The target is a lytic murein transglycosylase from Kineosporia.

Target sequence: MSELQAQAGKAETALEEARRTLRRLDRKAQQAKAADEARRELARVQRVADAKRRNATSKVVTALGIPADFEKAYRAAGSRCVGLRWTLLAAVGQVESGHGRNVGPSSAGAKGPMQFMAPTFAAYGVDGDGDGVIDVWDPEDAIFSAARYLCASGLDDAKQDSAARDRDALFAYNRADWYVDLVLSAEQAILSKMG

Starting nanobody, numbered sequentially along the chain: DVQLVESGGGLVQAGGSLRLSCAASGFTISDGIMYWGRQAPGKGREWVSGILVESNIIAYASSVKGRFTISRDNAKNTLYLQMNNLKPEDTALYYCARALPSDKGFDYWGQGTQVTVSS

Structure prediction before any mutation:
């Protein structure tokens, strides 16, 4: 009788200690989660600030009004497939970010000068400057990745009508007719200046 | 507290003109893409005209090209749609919207202003 009561007392004490331990571990887990979330947010804010500083430093613009480093990247990436041209890439870059002026993130999470969603960039990202890092915020990486995406989205079809190729690829980039027409208008503006 | 408030709608005879305004608050229109859409009774939404504001790159739907003109006054944070040679098929609720290029659908839109074109 008393031996059973003593065993019950020891069990109850052990249970209370386990409950205190679990509460302490839960608080530490919540603190670690919050710290990790804050660290990720700080890193995100720092990347956005760094991208804005790079874009805000005055850069030489070409006669077409395009920053020289962006035009060089568009021209280098612009021959990836039969339907692609550097002026179409430049038109996308103008509509998406103003050639790096507004690199996001967008409210939907699109990032960088070519405004990639994270899953799309994971699938289509290209190391455009050869530094071993594929960075959605880097203009060369973003522009070469957009070239790859547009070509995979229908611009590489040599047998399709050229206007239909353009529309299909741009619609894959953003599924809206206003977007497709606005990008094509931007390309025409570039072409008219080359005149 | 982003707001878009359309005005300038009304009843007009075919061949007439109207000018719509869209006053924006809570954001700066010069930073993005603005557009006009419309919705006729019993029909889906149709885009009308869009502008990449800072660069003044403009596109029109084929049904309104040559008759409608989009413009803006950045100092007043206001978007405009000049509608000339109006037709009965232009009868619709007209709304302005802010678009983000990477986002699907509309980011923000107004309640709209009614345009009714009588024959």
């Amino acid at each position: 009788m008393s031996e059973l009561q003593a065993q019950a007392g020891k069990a109850e004490t052990a249970l209370e200690e386990a409950r205190r331990t679990l509460r302490r571990l839960d608080r530490k887990a919540q603190q670690a989660k919050a710290a990790d979330e804050a660290r990720r947010e700080l890193a995100r804010v720092q990347r956005v600030a760094d991208a804005k500083r790079r874009n805000a430093t005055s850069k030489v613009v070409t006669a077409l009004g395009i920053p020289a480093d962006f035009e060089k990247a568009y021209r280098a990436a612009g021959s990836r497939c039969v339907g692609l041209r550097w002026t179409l890439l430049a038109a996308v870059g103008q509509v998406e970010s103003g050639h790096g002026r507004n690199v996001g993130p967008s409210s939907a999470g699109a990032k960088g000068p070519m405004q990639f969603m994270a899953p799309t960039f994971a699938a289509y990202g290209v190391d455009g400057d050869g530094d071993g890092v594929i960075d959605v915020w880097d203009p060369e990486d973003a522009i070469f990745s957009a070239a790859r995406y547009l070509c995979a989205s229908g611009l590489d079809d040599a047998k399709q009508d050229s206007a239909a190729r353009d529309r299909d690829a741009l619609f894959a980039y953003n599924r809206a007719d206003w977007y497709v027409d606005l990008v094509l208008s931007a390309e025409q503006a570039i072409l008219s200046k080359m005149g | 507290d982003v707001q878009l408030v359309e005005s300038g709608g009304g009843l007009v005879q075919a061949g007439g003109s109207l000018r719509l305004s869209c006053a924006a608050s809570g954001f700066t229109i010069s930073d993005g893409i603005m557009y006009w859409g419309r919705q006729a009774p019993g029909k889906g939404r149709e885009w009308v005209s869009g502008i990449l504001v800072e660069s003044n790159i403009i596109a029109y739907a084929s049904s309104v090209k040559g008759r409608f003109t989009i413009s803006r006054d950045n100092a007043k944070n206001t978007l405009y749609l000049q509608m000339n040679n109006l037709k009965p098929e232009d009868t619709a609720l007209y709304y302005c919207a802010r678009a983000l290029p990477s986002d699907k659908g509309f980011d923000y839109w107004g309640q709209g202003t009614q345009v009714t074109v009588s024959s």

Nothing here is measured in a laboratory: every structure and outcome is a computed prediction.

The first trial, S55R in the binder's CDR2, is expected to help. Serine hydrogen-bonds to target Q94, and the longer arginine keeps that bond while also reaching the backbone of target G65. The added bond plausibly outweighs a nearby like charge, target K193, and the loss of packing between binder L52 and target V95. S55R enters the baseline.

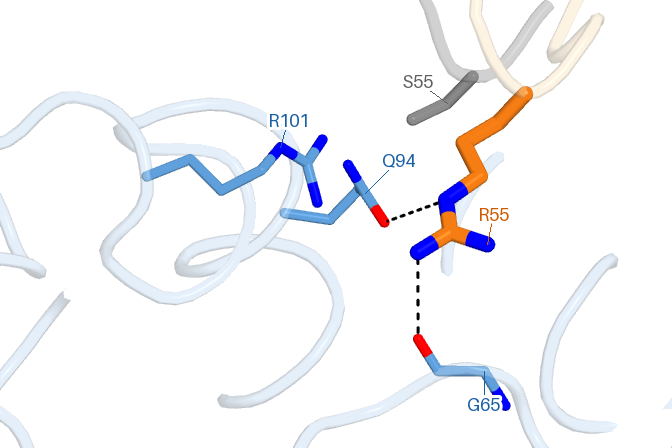
S55R with target G65, Q94 and R101, showing the old side chain in gray, the new one in orange and target residues in blue. Here and below, any dashes link polar atoms that lie close in one sampled model; some don't hold up in repeat predictions, and the text doesn't count them.

In CDR3, S102H/K104N is expected to hurt. Histidine still rests against target Q115 but lacks serine's hydrogen bonds to target Q115 and S106. Lysine's bond to the backbone of target Y173 also goes, as the shorter asparagine only grazes target N174 to A176. Either loss could account for the result, and neither mutation is kept.

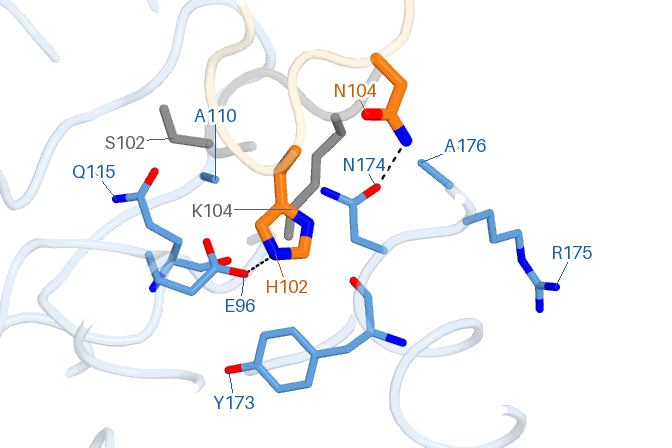
S102H/K104N with target residues including Q115, Y173 and N174.

Y35E, in CDR1, is expected to hurt badly. Tyrosine lies against target W178, whereas the glutamate variant cannot be placed on the target with confidence. A short, charged side chain is probably a poor cover for the tryptophan ring, particularly on a target helix that already carries the acidic D177 and D181.

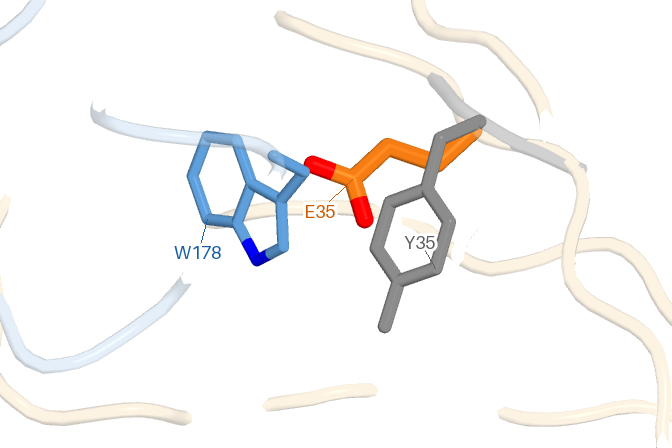
Y35E beside target W178, with the variant overlaid on the baseline pose.

The CDR3 mutation D103S is expected to hurt. Aspartate hydrogen-bonds to the target loop from S106 to A108, backbone included, while serine finds no stable partner. Binder P101 also loses its backbone bond to target N174 and its packing against target W178 and Y179, suggesting that the carboxylate holds this stretch of CDR3 in place.

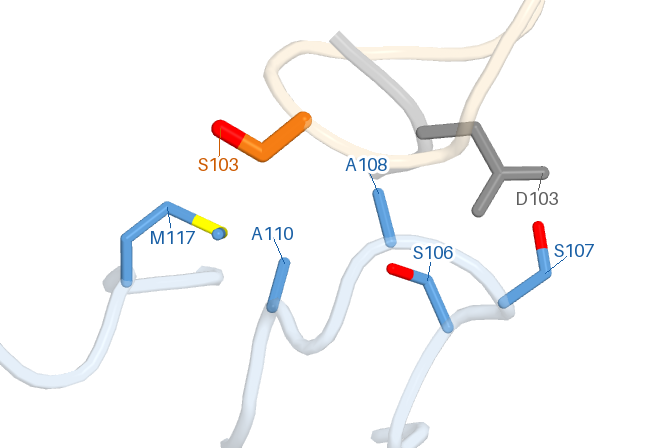
D103S with target S106, S107, A108, A110 and M117.

Together, Y35R/I58M are expected to help. Arginine takes over tyrosine's packing against target W178, a role suited to its flat, positively charged end. In CDR2, methionine keeps isoleucine's backbone hydrogen bond to target S185, and binder L52 gains contact with target L182. The binder may sit better against this helix, though the trial cannot say which mutation is responsible. Both join S55R in the baseline.

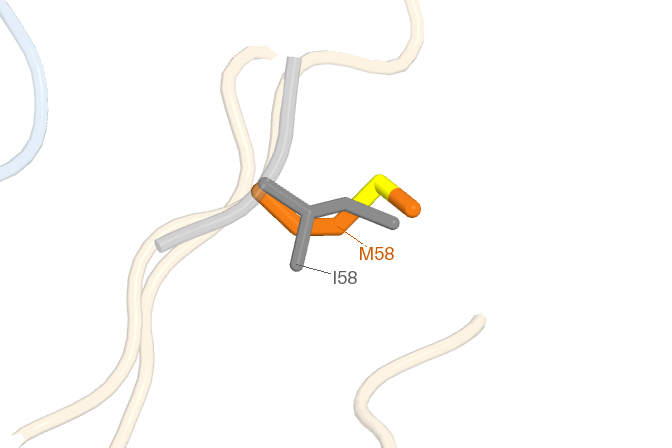
I58M, with no target residue near enough to be drawn.

I33Y/R35S, both in CDR1, is expected to hurt severely. In the baseline, I33 touches target W178 and L182, and R35 also lies against that tryptophan; the variant has no reliable binding pose. Tyrosine may crowd this hydrophobic patch, or serine may leave it uncovered.

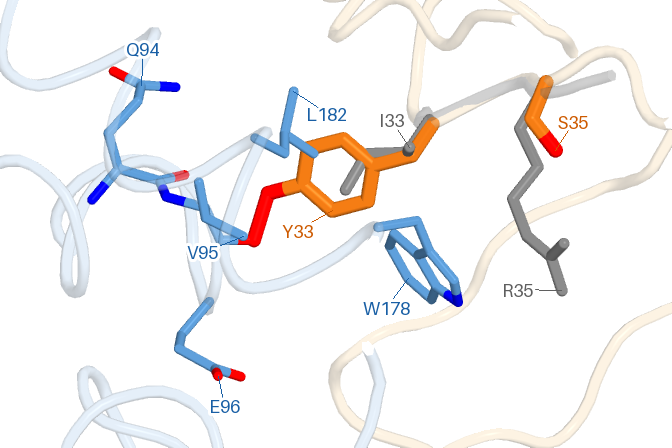
I33Y/R35S with target Q94, V95, E96, W178 and L182.

Pairing mutations in CDR2 and CDR3, I57F/D103V is expected to hurt a great deal. Binder I57 normally fits against target S185, A186 and A189, while binder D103 bonds to the target's S106 to A108 loop. The variant's placement is too uncertain to read contacts from. Phenylalanine may be too bulky and valine has no polar side chain to offer the loop, so either could be the cause.

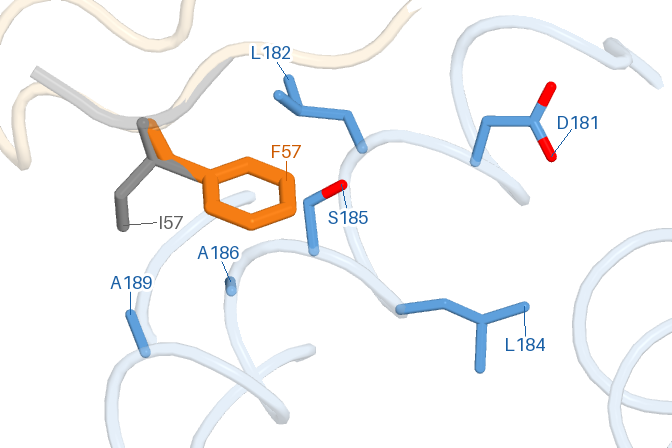
I57F overlaid on the baseline pose, near target residues including S185, A186 and A189.

R35Y/E54R is expected to hurt sharply. The baseline has R35 against target W178 and E54 in a salt bridge with target R101, but no dependable pose emerges for the variant. Tyrosine at 35 is accommodated in earlier baselines, so suspicion falls on E54R, which would set one positive charge against another. That mutation is not tested alone.

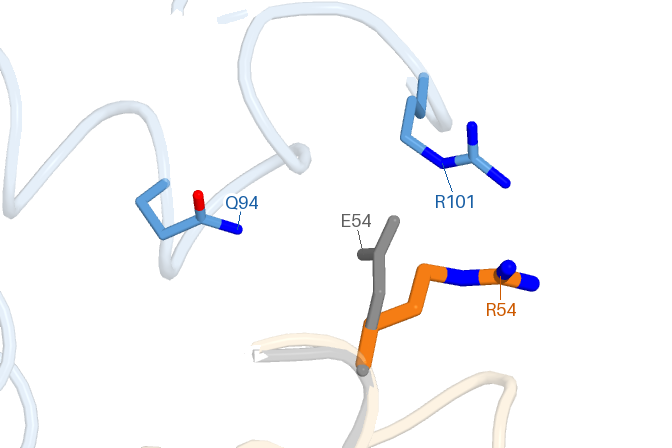
E54R with target Q94 and R101.

The next trial, L52N/P101V, is expected to hurt greatly. Binder L52 contacts target Q94 and L182, and binder P101 sits against target W178 and Y179 with its backbone bonded to target N174. The variant cannot be positioned reliably. Asparagine puts a polar group in place of a hydrophobic one and valine removes the ring that restrains CDR3, either of which might undo the fit.

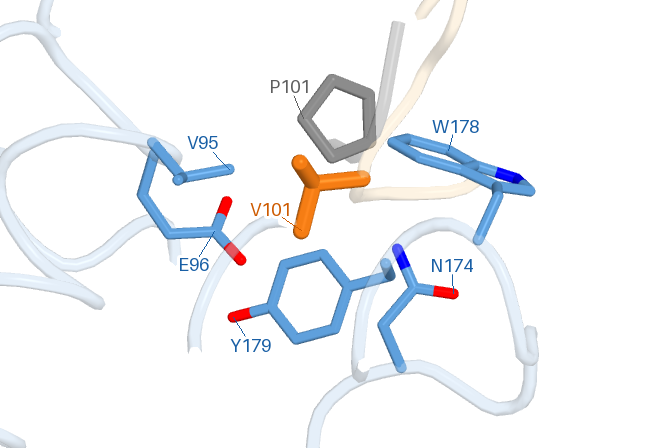
P101V overlaid on the baseline pose, with target V95, E96, N174, W178 and Y179.

A59P/D103L is also expected to hurt badly. Binder A59 tucks against target D181 and L182, and binder D103 holds the target loop around S107; with both replaced, the binding arrangement is uncertain. Proline could distort the strand leaving CDR2, and leucine cannot reproduce the carboxylate's hydrogen bonds. Their separate effects are unknown.

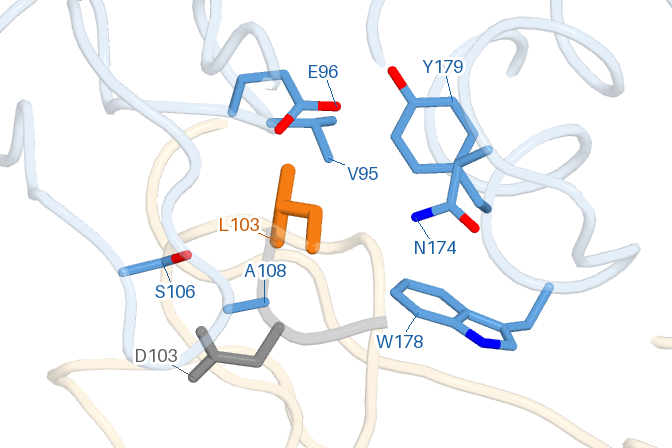
D103L overlaid on the baseline pose, with target residues including S106, A108 and N174.

On its own, I57S is expected to hurt severely. Isoleucine covers target S185, A186 and A189, and with serine there the complex is no longer modelled with confidence. These small target residues probably form a shallow patch on the helix that needs a hydrophobic partner, and serine is both too short and too polar to provide one.

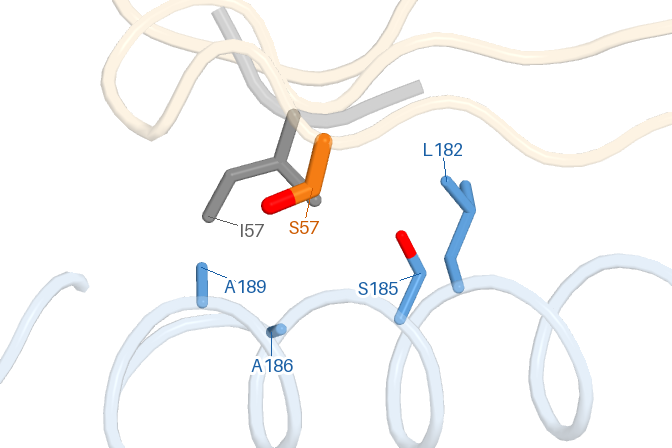
I57S with target L182, S185, A186 and A189.

D103E is expected to make little difference. Glutamate loses aspartate's hydrogen bonds to target S106 and A108, but still bonds to target S107, including its backbone, and lies against target S106 and S107. The loop seems able to accept a carboxylate on a longer side chain. With no clear gain, the baseline keeps D103.

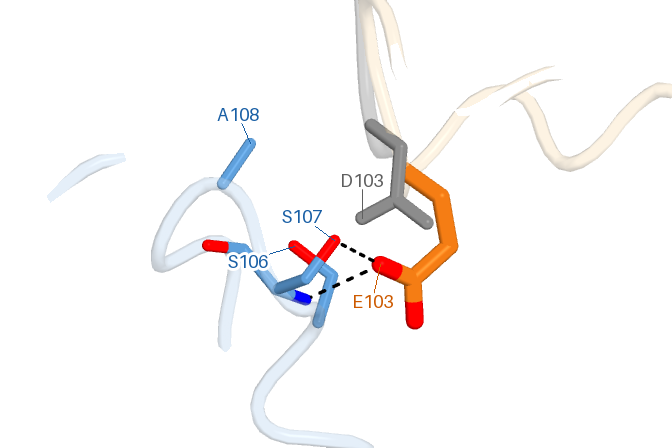
D103E with target S106, S107 and A108.

The combination R55S/S102G is expected to help. Back at 55, serine keeps the hydrogen bond to target Q94 and gives up the one to target G65. At 102, glycine trades serine's contacts with target Q115 for a backbone bond to target S106, perhaps because it lets CDR3 settle closer to that loop. Since arginine is favored at 55 in the first trial, glycine is the likelier source of the gain, but the background differs and this trial does not separate the two. The baseline now carries Y35R/I58M/S102G relative to the start.

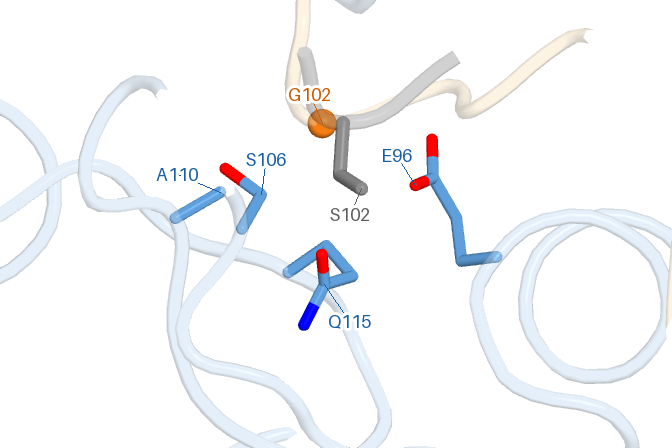
S102G with target E96, S106, A110 and Q115.

I57L is expected to hurt a great deal. Leucine retains contact with target S185 and A186 but misses target A189, and binder P101 comes away from target Y179. Isoleucine's branching next to the backbone may match the helix surface better, although these modest contact changes do not fully explain so large an effect.

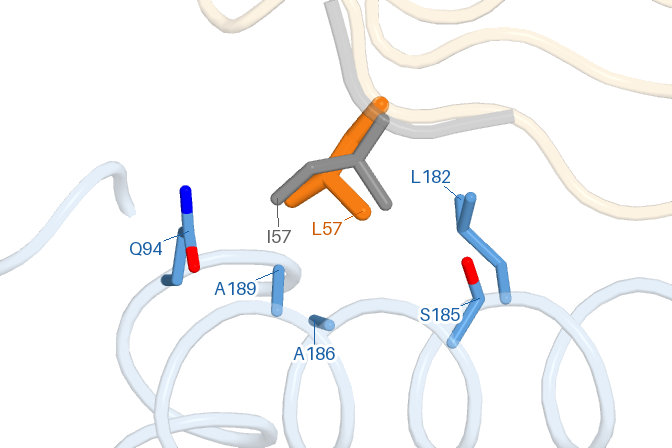
I57L with target Q94, L182, S185, A186 and A189.

Tried again on the G102 baseline, D103S is still expected to hurt. Aspartate's hydrogen bonds to the target loop give way to glancing contact with target S106 and N174. Binder P101 again loses its hold on target N174 and Y179, which strengthens the inference that D103 helps position its neighbors.

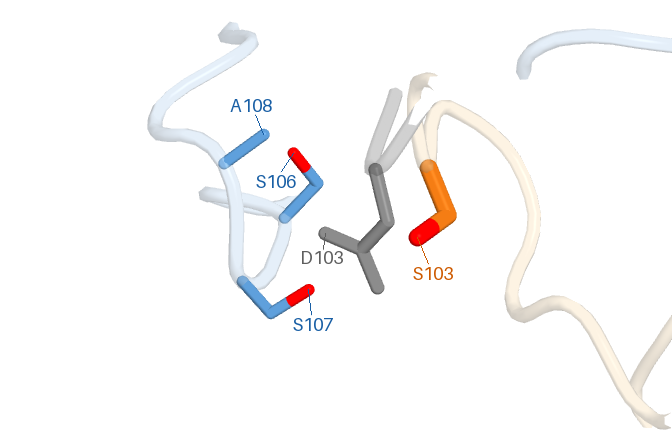
D103S with target S106, S107 and A108.

Reversing the charge with D103K is expected to hurt. Lysine leaves the target's S106 to A108 loop and rests against target Y173 instead. Binder G102 loses its backbone bond to target S106, and binder P101 its contacts with target N174 and Y179. Lysine's charged amine cannot accept hydrogen bonds as a carboxylate does, which may be why CDR3 shifts.

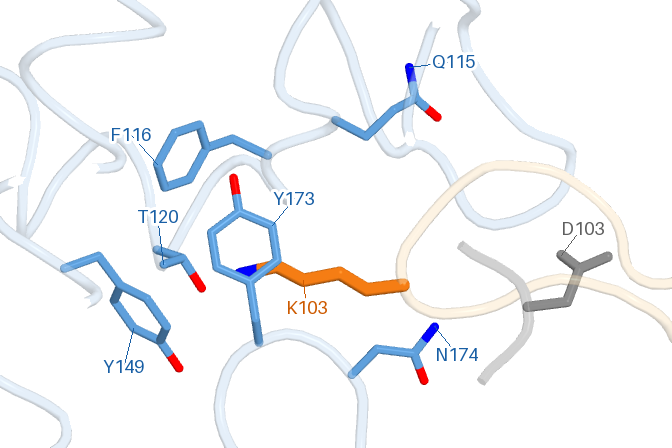
D103K with the baseline binder overlaid on the new pose, near target residues including Q115, Y173 and N174.

G102A adds a methyl group to CDR3 and is expected to hurt. Alanine preserves glycine's backbone bond to target S106 and adds packing against target Q115, so the contacts do not account for the result. Glycine may allow a backbone shape or a close approach that a side chain makes less comfortable.

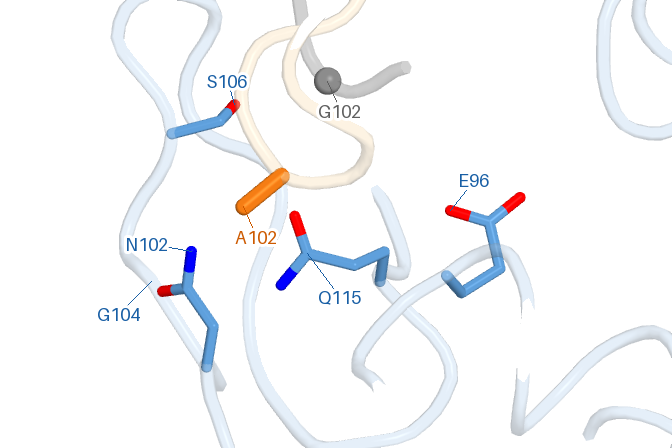
G102A with the baseline binder overlaid on the new pose, near target residues including E96, S106 and Q115.

In CDR2, S55H/A59K is expected to hurt badly. The baseline's S55 bonds to target Q94 and its A59 fits against target D181 and L182, while the variant has no trustworthy pose. Position 55 has already accommodated a large arginine, so crowding by lysine at 59 is the more plausible cause, though histidine cannot be ruled out.

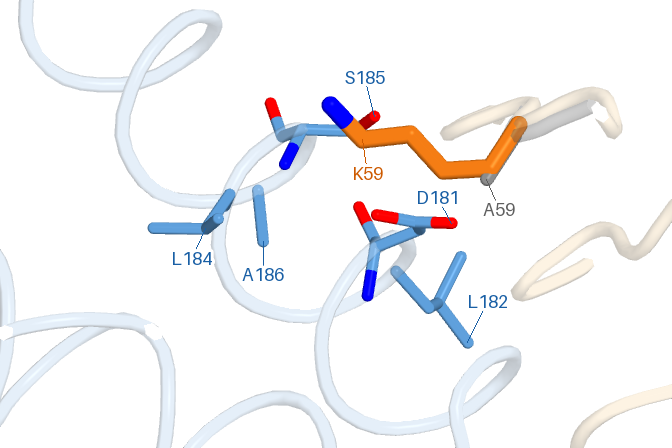
A59K overlaid on the baseline pose, with target residues including D181, L182 and S185.

The best design overall is the starting nanobody with Y35R/I58M/S102G. Its interface is modelled with confidence and is predicted to be far better than that of the start.

Final sequence: DVQLVESGGGLVQAGGSLRLSCAASGFTISDGIMRWGRQAPGKGREWVSGILVESNIMAYASSVKGRFTISRDNAKNTLYLQMNNLKPEDTALYYCARALPGDKGFDYWGQGTQVTVSS

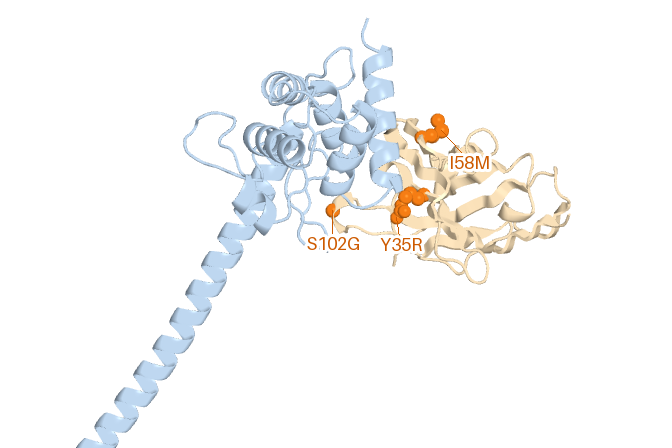
The whole final complex, with the target in pale blue, the binder in pale orange and side chains that differ from the start as orange spheres.

The predictions favor a binder that covers the target helix from D177 to A189 with closely fitting side chains. Binder I33, R35, A99 and framework W47 gather around target W178, and position 35 suits a side chain with a flat face, arginine or tyrosine. Position 57 is especially sensitive, with isoleucine strongly preferred over both serine and leucine. A small alanine at 59 fits against target D181 and L182. Position 58 bonds through its backbone, and methionine's benefit there is seen only together with R35.

At the target's S106 to A108 loop, the predictions favor a carboxylate at binder 103, either aspartate or glutamate, preceded by glycine at 102. On either side, binder P101 meets target V95, N174 and Y179, and binder K104 bonds to the backbone of target Y173. In CDR2, E54 pairs with target R101, L52 rests against target Q94, and either serine or arginine at 55 can hydrogen-bond to that same glutamine.

The clearest things to avoid, each tested alone, are glutamate at 35, serine or leucine at 57, alanine at 102, and serine or lysine at 103. Paired mutations argue more tentatively against extra bulk at 33, 57, 59 or 102, serine at 35, a polar residue at 52, a positive charge at 54, proline at 59, a hydrophobic residue at 103, and replacing P101 or K104.